User: How does a small protein grip a site made of hydrophobic side chains, an exposed strand edge and scattered charges? My target is carbon monoxide dehydrogenase, or possibly one domain of it.

Target sequence: MWTLLQDIPKVATCIPNAEITEVVDPATYRAKVAVKVGPVSVSYKATIRVERMDDAEHVAAFGVQGDETRGRGGVRAKVTSQAFAEGDCTRVDLNADAQISGIIASVGGRLIESVAKKTIAEFAANLTKLLT

Starting minibinder: PSPSSSSAALIFALNIISIGLLIGMGGSFSVRILIPDDAKGMAARLEEFAEQILRAWRRRRRREEEEEQ

Structure prediction before any mutation:
């Protein structure tokens, strides 16, 4: 449990557009996320809460609430996952729900997808280095 | 047998990846993936996991466009 909480800043360093700005407590983190989508640049101040970390059931749940720094929108997300042992493998069932409003929601989907693909590739590469 | 501490870190990493994707995408989705316990297999699956989320997002966006027409 606490090992996972210690790893949050480490995993966050893999995210190229984000920075943890404050560790409020072991289950509450503040972050700044800056995203440029085409000609639009937005930044969010986000609070990340570890809402559930159940080692017995292997459940993890995170809540994210972010507000655009100029008051032009927000994001709320909830991500839950559960792990099941299946022999030498682990099955992970993940559910996510996000509500995005404001300027990011009005940007074209093609631009968002392009940025997301690039961001995910960089994140995966950085995370792979941490795990190997 | 219970997942190890490495499995718990993996669940956490998967949640962080999902949060990053959701910042760029609205809506809801579900993903189910098998991840082997070794480090090399785990790393390869994380890349596939990210692609699965993107694929689900594209499929959902296409459905929403059809409903608008």
């Amino acid at each position: 449990m606490w090992t996972l909480l210690q790893d949050i800043p480490k995993v966050a360093t893999c995210i190229p557009n984000a920075e943890i700005t404050e560790v409020v407590d072991p289950a509450t983190y503040r972050a700044k996320v800056a995203v440029k989508v085409g000609p639009v640049s937005v930044s969010y101040k986000a609070t990340i809460r570890v809402e559930r970390m159940d080692d017995a059931e292997h459940v993890a749940a995170f809540g994210v609430q972010g507000d655009e720094t100029r008051g032009r929108g927000g994001v709320r997300a909830k991500v839950t996952s559960q792990a099941f042992a299946e022999g030498d493998c682990t099955r992970v069932d993940l559910n996510a729900d996000a509500q995005i409003s404001g300027i990011i929601a009005s940007v074209g989907g093609r631009l968002i997808e392009s940025v997301a693909k690039k961001t995910i590739a960089e994140f995966a590469a950085n995370l792979t280095k941490l795990l190997t | 047998p219970s997942p190890s501490s490495s499995s718990a870190a993996l669940i956490f990493a998967l949640n962080i990846i999902s949060i990053g994707l959701l910042i760029g995408m609205g809506g809801s989705f579900s993903v189910r993936i098998l991840i082997p316990d070794d480090a090399k297999g785990m790393a390869a699956r994380l890349e596939e996991f990210a692609e699965q989320i993107l694929r689900a997002w594209r499929r959902r966006r296409r459905r929403e466009e059809e409903e608008e027409q």

Model: It has to cover the nonpolar surface, satisfy the strand's backbone hydrogen bonds and accommodate the charges. This binder offers two helices and a strand that pairs with the target's. All structures and outcomes here are computed, and no binder has been made or measured.

User: The starting design is the reference, our running best. The first trial changes Ile35 to Leu and Arg58 to Met. In the binder's strand, Ile35 makes a backbone hydrogen bond with target Thr90; in its second helix, Arg58 forms a salt bridge with target Glu113. What happens?

Model: The design is level by the score, so the reference stays. Leu35 keeps the bond and adds target Val92, while Met58 merely rests against Glu113. Added packing may offset the lost bridge, though the pose also shifts.

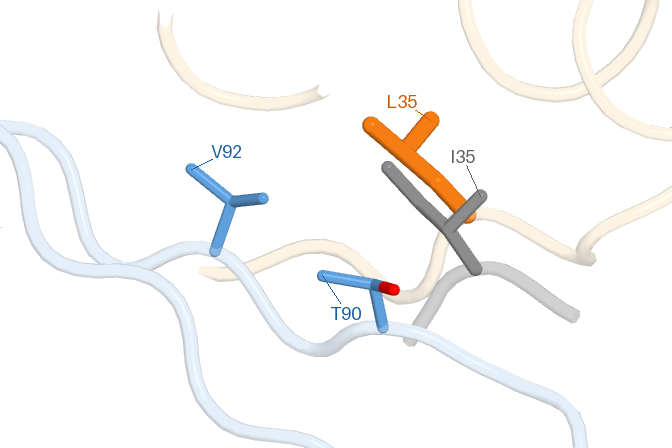
Ile35 to Leu beside target Thr90 and Val92, with the old side chain gray, the new one orange and target residues blue. Here and below, any dashes link polar atoms that lie close in one sampled model; the text follows the consensus of the predictions, so the two can differ.

User: In the first helix, Leu21 touches target Ile120, and Leu22 touches target Ala96 and Ala98. What about Leu21 to Phe with Leu22 to Ser?

Model: This is superior by the score and becomes the reference. Phe21 spans target Ala116 and Ile120, while Ser22 only grazes its neighbors. The ring's broader coverage may help, but neither mutation is tried alone.

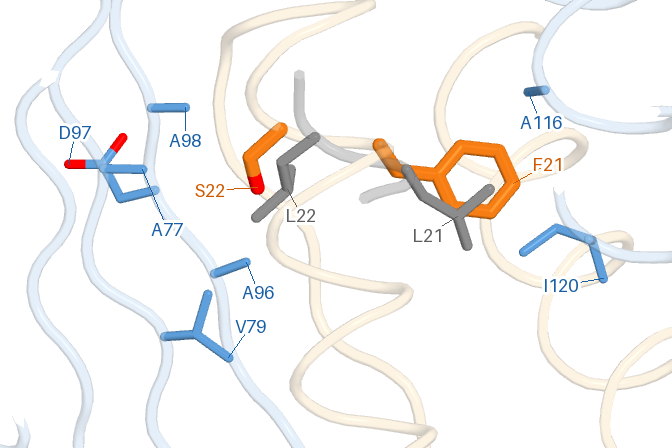
Leu21 to Phe and Leu22 to Ser, with target Ala96, Ala98, Ala116 and Ile120.

User: Next are Gly24 to Leu, Asp37 to Asn and Met42 to Ile. Gly24 hardly reaches the target, loop residue Asp37 hydrogen-bonds with target Asp88 and Thr90, and Met42 contacts target Leu127 and Leu131.

Model: Superior by the score, all three carry forward. Leu24 reaches target Val35 and Ala116, Asn37 adds a hydrogen bond to Asp88's backbone, and Ile42 retains Leu131. Filling a gap and removing a negative charge beside an aspartate could both contribute.

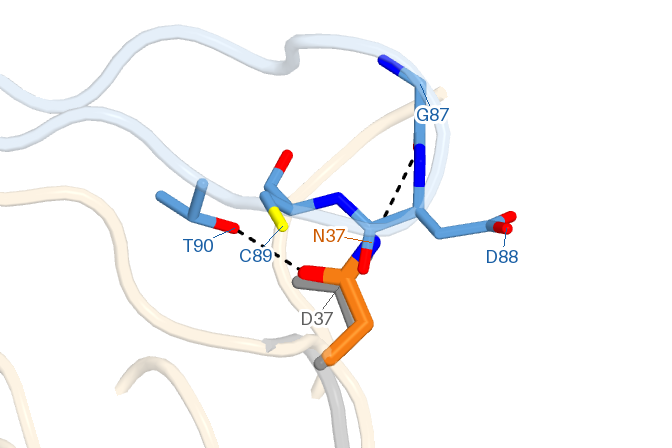
Asp37 to Asn beside target Gly87, Asp88, Cys89 and Thr90.

User: And Phe12 to Leu with Leu34 to Glu? Phe12 sits against target Leu4, Leu5, Ile8, Val11 and Phe62, and Leu34 against target Cys89 and Arg91.

Model: The pair is superior by the score and joins the reference. Leu12 touches target Leu4, Asp7, Ile8 and Val11. Glu34 stays against Arg91 but lies near the like-charged target Glu86. The contacts don't clearly explain the gain.

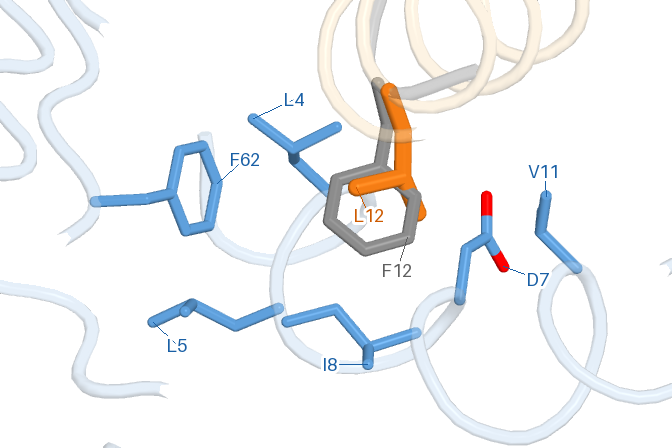
Phe12 to Leu among target Leu4, Leu5, Asp7, Ile8, Val11 and Phe62.

User: Consider Phe29 to Arg, Ile33 to Val and Ala50 to Tyr. Phe29 covers target Ala96 and pairs with its backbone, Ile33 pairs with target Val92, and Ala50 touches target Ile120.

Model: The result is inferior by the score, so we keep the reference. Both backbone pairings survive and Tyr50 adds target Lys117, but Arg29 no longer covers Ala96. Losing that nonpolar cover is one possible cause.

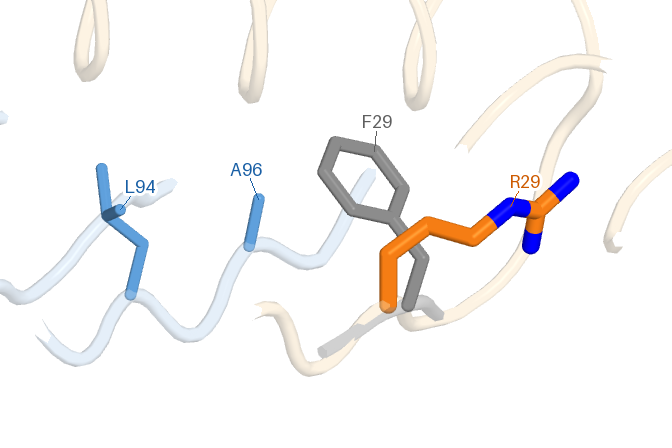
Phe29 to Arg near target Leu94 and Ala96.

User: What if we change Phe29 to Trp, over that same Ala96, and Trp57 to Phe? Trp57 lies against target Gly109, Ile112 and Glu113.

Model: That is superior by the score, giving a new reference. Each ring keeps its predecessor's partners, so the reason is unclear. Nearby, binder Leu14 gains target Leu94, and binder Arg61 gains Gly109, perhaps reflecting a subtly better fit.

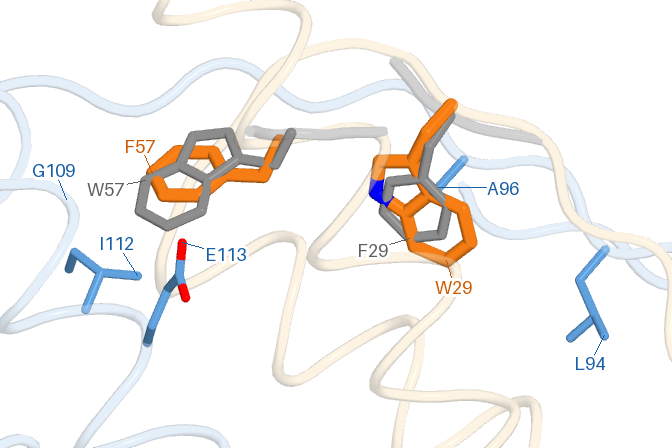
Phe29 to Trp and Trp57 to Phe, with target Leu94, Ala96, Gly109, Ile112 and Glu113.

User: Leu14 now contacts target Val92 and Leu94. How does Leu14 to Asp fare?

Model: It is inferior by the score and is dropped. Asp14 scarcely reaches either residue. A short, charged side chain probably gives up hydrophobic contact while being costly to shield from water.

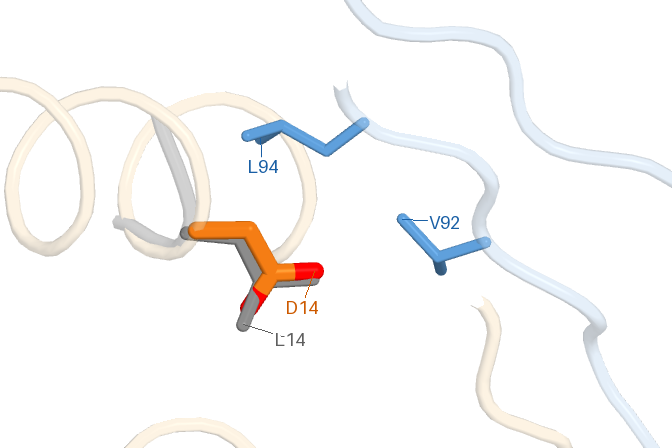
Leu14 to Asp facing target Val92 and Leu94.

User: Try Phe21 to Trp with Glu34 to Lys. Phe21 covers target Ala116 and Ile120; Glu34 touches target Arg91, close to target Glu86.

Model: By the score this is inferior, and the reference holds. Trp21 keeps both partners, while Lys34 forms a salt bridge with Glu86 but leaves Arg91. The ring may be too bulky, or the lysine may sit poorly beside an arginine.

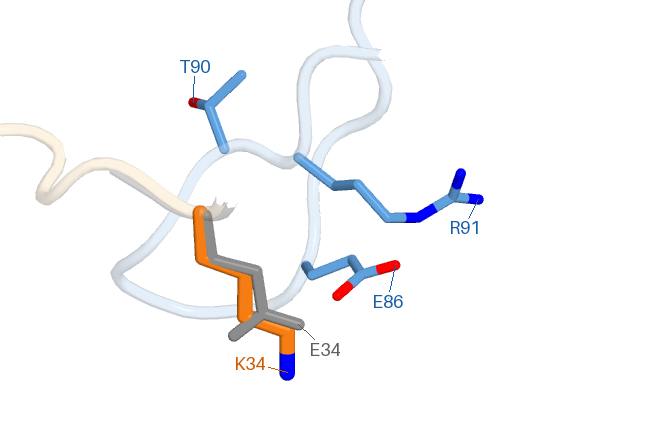
Glu34 to Lys near target Glu86, Thr90 and Arg91.

User: What about Leu14 to Tyr, Ser18 to Phe and Phe21 to Asn? The old residues touch target Val92 and Leu94, Val79, and Ala116 and Ile120, respectively.

Model: The combination is inferior by the score and is set aside. Phe18 adds target Leu94, Asn95 and Ala96, but Tyr14 and Asn21 make only faint contact. One expanded patch apparently cannot compensate for two weakened ones.

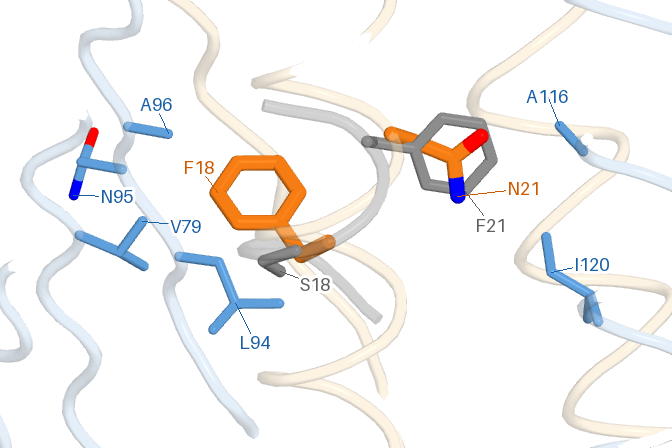
Ser18 to Phe and Phe21 to Asn, with target Val79, Leu94, Ala96, Ala116 and Ile120.

User: Now take Leu24 to Met, Gly27 to Gln and Ile42 to Val. Leu24 meets target Val35 and Ala116, loop residue Gly27 pairs with target Ala98's backbone, and Ile42 touches target Leu127 and Leu131.

Model: These are inferior by the score, and none is kept. Met24 moves to target Ile112 and Val115, Val42 keeps its partners, and Gln27 loses the backbone bond. The loop may need glycine's flexibility, though this trial doesn't isolate it.

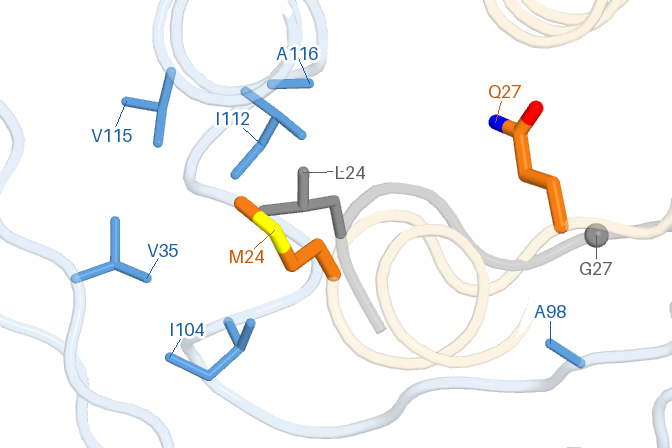
Leu24 to Met and Gly27 to Gln, with target Val35, Ala98, Ile112, Val115 and Ala116.

User: Ala13 touches target Phe123, while Arg32 rests on target Arg91 and forms a salt bridge with target Asp93. What comes of Ala13 to Arg with Arg32 to Lys?

Model: The reference stays, since this design is inferior by the score. Arg13 touches target Val11 and Leu127 instead, and Lys32 contacts Asp93 without the bridge. Either the missing bridge or a bulky charge among nonpolar residues could be responsible.

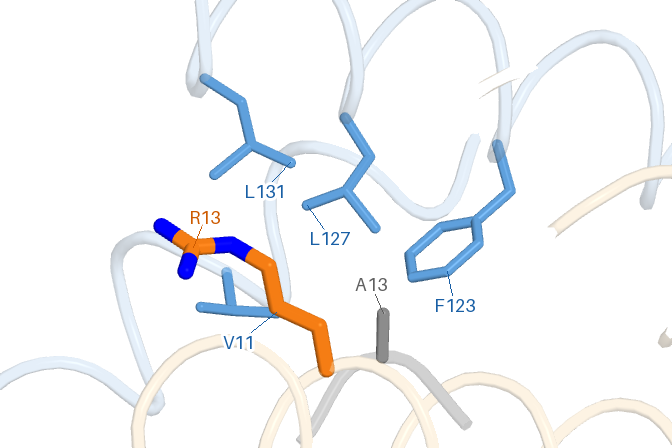
Ala13 to Arg among target Val11, Phe123, Leu127 and Leu131.

User: In the second helix, Leu46 contacts target Phe123 and Ala124, and Leu54 contacts target Glu113 and Lys117. How about Leu46 to Asn and Leu54 to Val?

Model: That is far inferior by the score and is discarded. Asn46 hydrogen-bonds to Ala124's backbone and target Thr128 but loses Phe123, and Val54 has no stable contact. The new bonds seem a poor substitute for the leucines' packing.

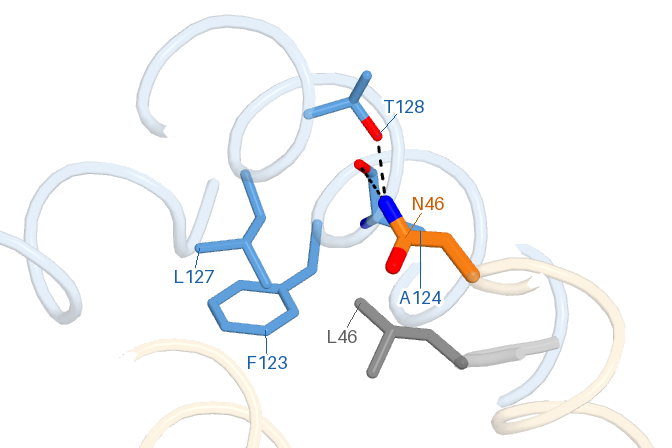
Leu46 to Asn beside target Phe123, Ala124, Leu127 and Thr128.

User: And Leu14 to Ile with Leu24 to Pro? Leu14 sits on target Val92 and Leu94, and Leu24 on target Val35 and Ala116.

Model: By the score they are far inferior, leaving the reference unchanged. Ile14 keeps only Leu94, and Pro24 touches only target Ile112. Proline lacks a backbone amide hydrogen and may distort the helix, compounding the lost packing.

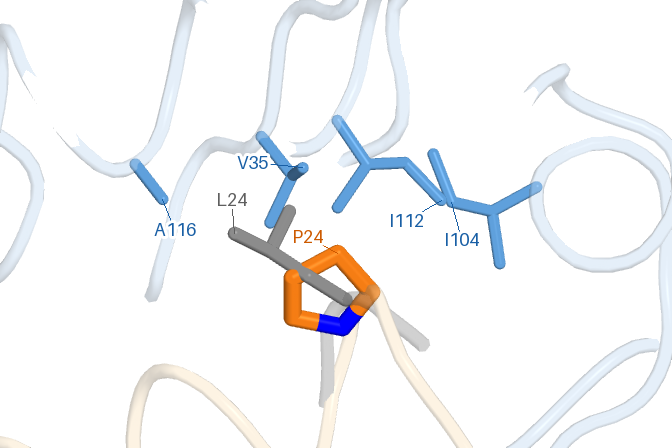
Leu24 to Pro near target Val35, Ile104, Ile112 and Ala116.

User: Ile19 contacts target Phe62, Val64 and Val79, while Glu51 just brushes target Lys117. What do Ile19 to Val and Glu51 to Tyr do?

Model: They prove inferior by the score and aren't adopted. Val19 loses Phe62, and Tyr51 finds no lasting partner. Valine is one carbon smaller and may underfill that hydrophobic space.

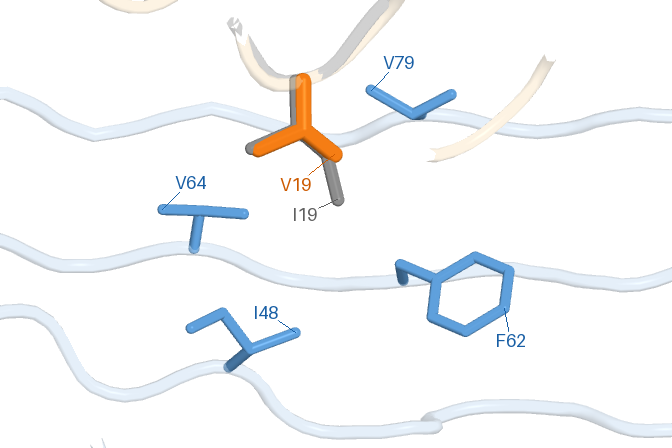
Ile19 to Val among target Ile48, Phe62, Val64 and Val79.

User: Suppose we change Ile11 to Val and Arg58 to Glu. Ile11 touches target Val92, and Arg58 has its salt bridge with target Glu113.

Model: The outcome is inferior by the score, so neither stays. Val11 touches target Trp2 instead, and Glu58 puts a negative charge beside Glu113. Repulsion plausibly matters, since the uncharged methionine appeared in a design that held level.

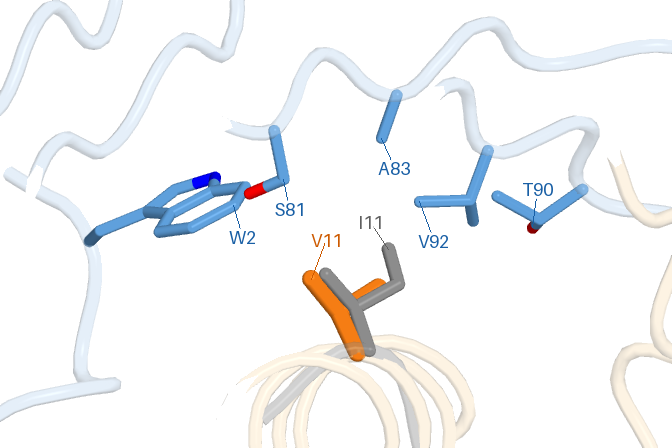
Ile11 to Val, with target Trp2, Ser81, Ala83, Thr90 and Val92.

User: What about Ala9 to Gly and Leu46 to Tyr? Ala9 touches target Leu131, and Leu46 touches target Phe123 and Ala124.

Model: The score is essentially unchanged, and the reference remains. Gly9 loses Leu131, although binder Leu10 and Ala39 pick it up. Tyr46 contacts Ala124 and target Leu127, suggesting that another large side chain can serve here.

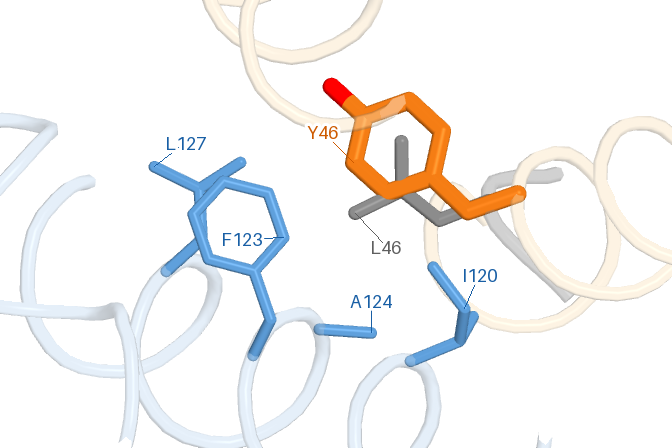
Leu46 to Tyr beside target Ile120, Phe123, Ala124 and Leu127.

User: Ile35 pairs with target Thr90's backbone and now also rests on Thr90 and target Val92. What does Ile35 to Arg do?

Model: It is far inferior by the score and is left behind. Arg35 keeps the backbone bond but loses both packing contacts. With leucine apparently tolerated earlier, the position seems to need a nonpolar side chain.

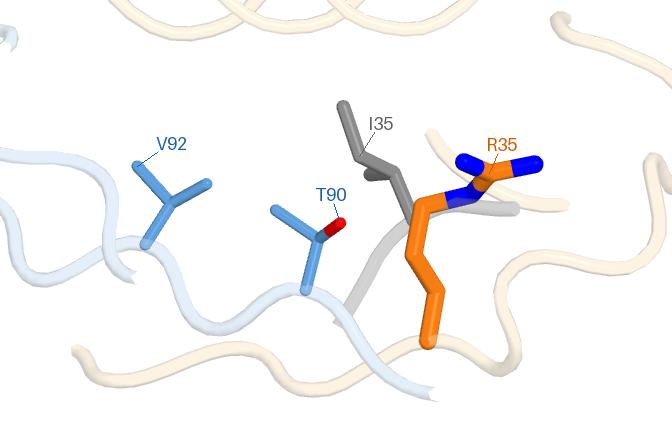
Ile35 to Arg beside target Thr90 and Val92.

User: Gly20, in the first helix, has no consistent contact with the target. What about Gly20 to Arg?

Model: This mutation is superior by the score and enters the reference. Arg20 lies against target Ile15 and Val33, with no salt bridge. Its long hydrocarbon stem probably fills unused space, and replacing glycine may steady the helix.

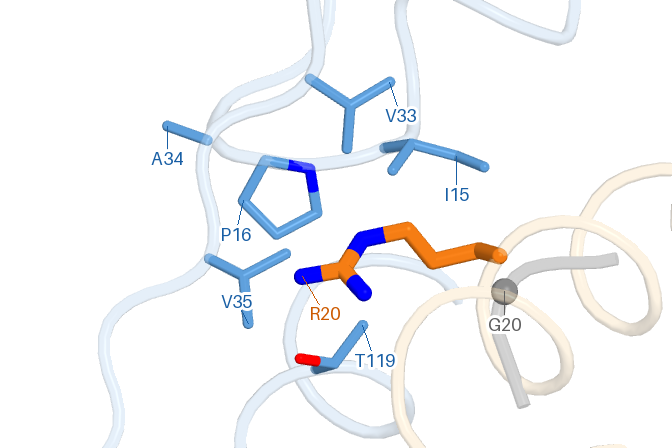
Gly20 to Arg near target Ile15, Pro16, Val33, Val35 and Thr119.

User: Which design is best overall, and what does this target want?

Model: That last reference is best, far superior to the start by the score, with a confidently predicted interface. It carries Leu12, Arg20, Phe21, Ser22, Leu24, Trp29, Glu34, Asn37, Ile42 and Phe57.

Final sequence: PSPSSSSAALILALNIISIRFSILMGGSWSVRIEIPNDAKGIAARLEEFAEQILRAFRRRRRREEEEEQ

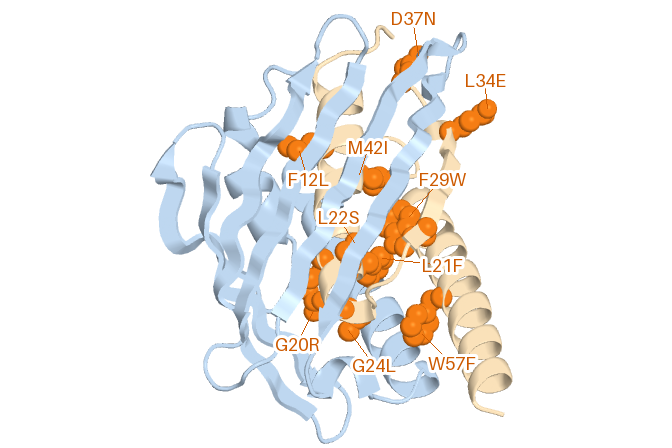
The final complex, with the target pale blue, the binder pale orange and side chains that differ from the start as orange spheres.

The predictions favor a binder strand paired along target Thr90 to Ala98, flanked by Gly27 and Asn37. Along it, they favor an aromatic at 29, Arg32 facing target Asp93, and a nonpolar residue at 35.

In the binder's first helix, they favor Leu14 against target Val92 and Leu94, Ile19 against target Phe62, Arg20 reaching target Ile15 and Val33, and Phe21 and Leu24 around target Ala116. In the second, they favor bulky residues at 46, 54 and 57 along the target helix, with Arg58 by target Glu113.

The clearest things to avoid are aspartate at 14 and arginine at 35, each tried alone. Mixed trials also warn against proline at 24, asparagine at 21 or 46, shorter side chains at 19 or 54, and glutamate at 58. In these predictions, a new hydrogen bond or salt bridge does not by itself make a better design.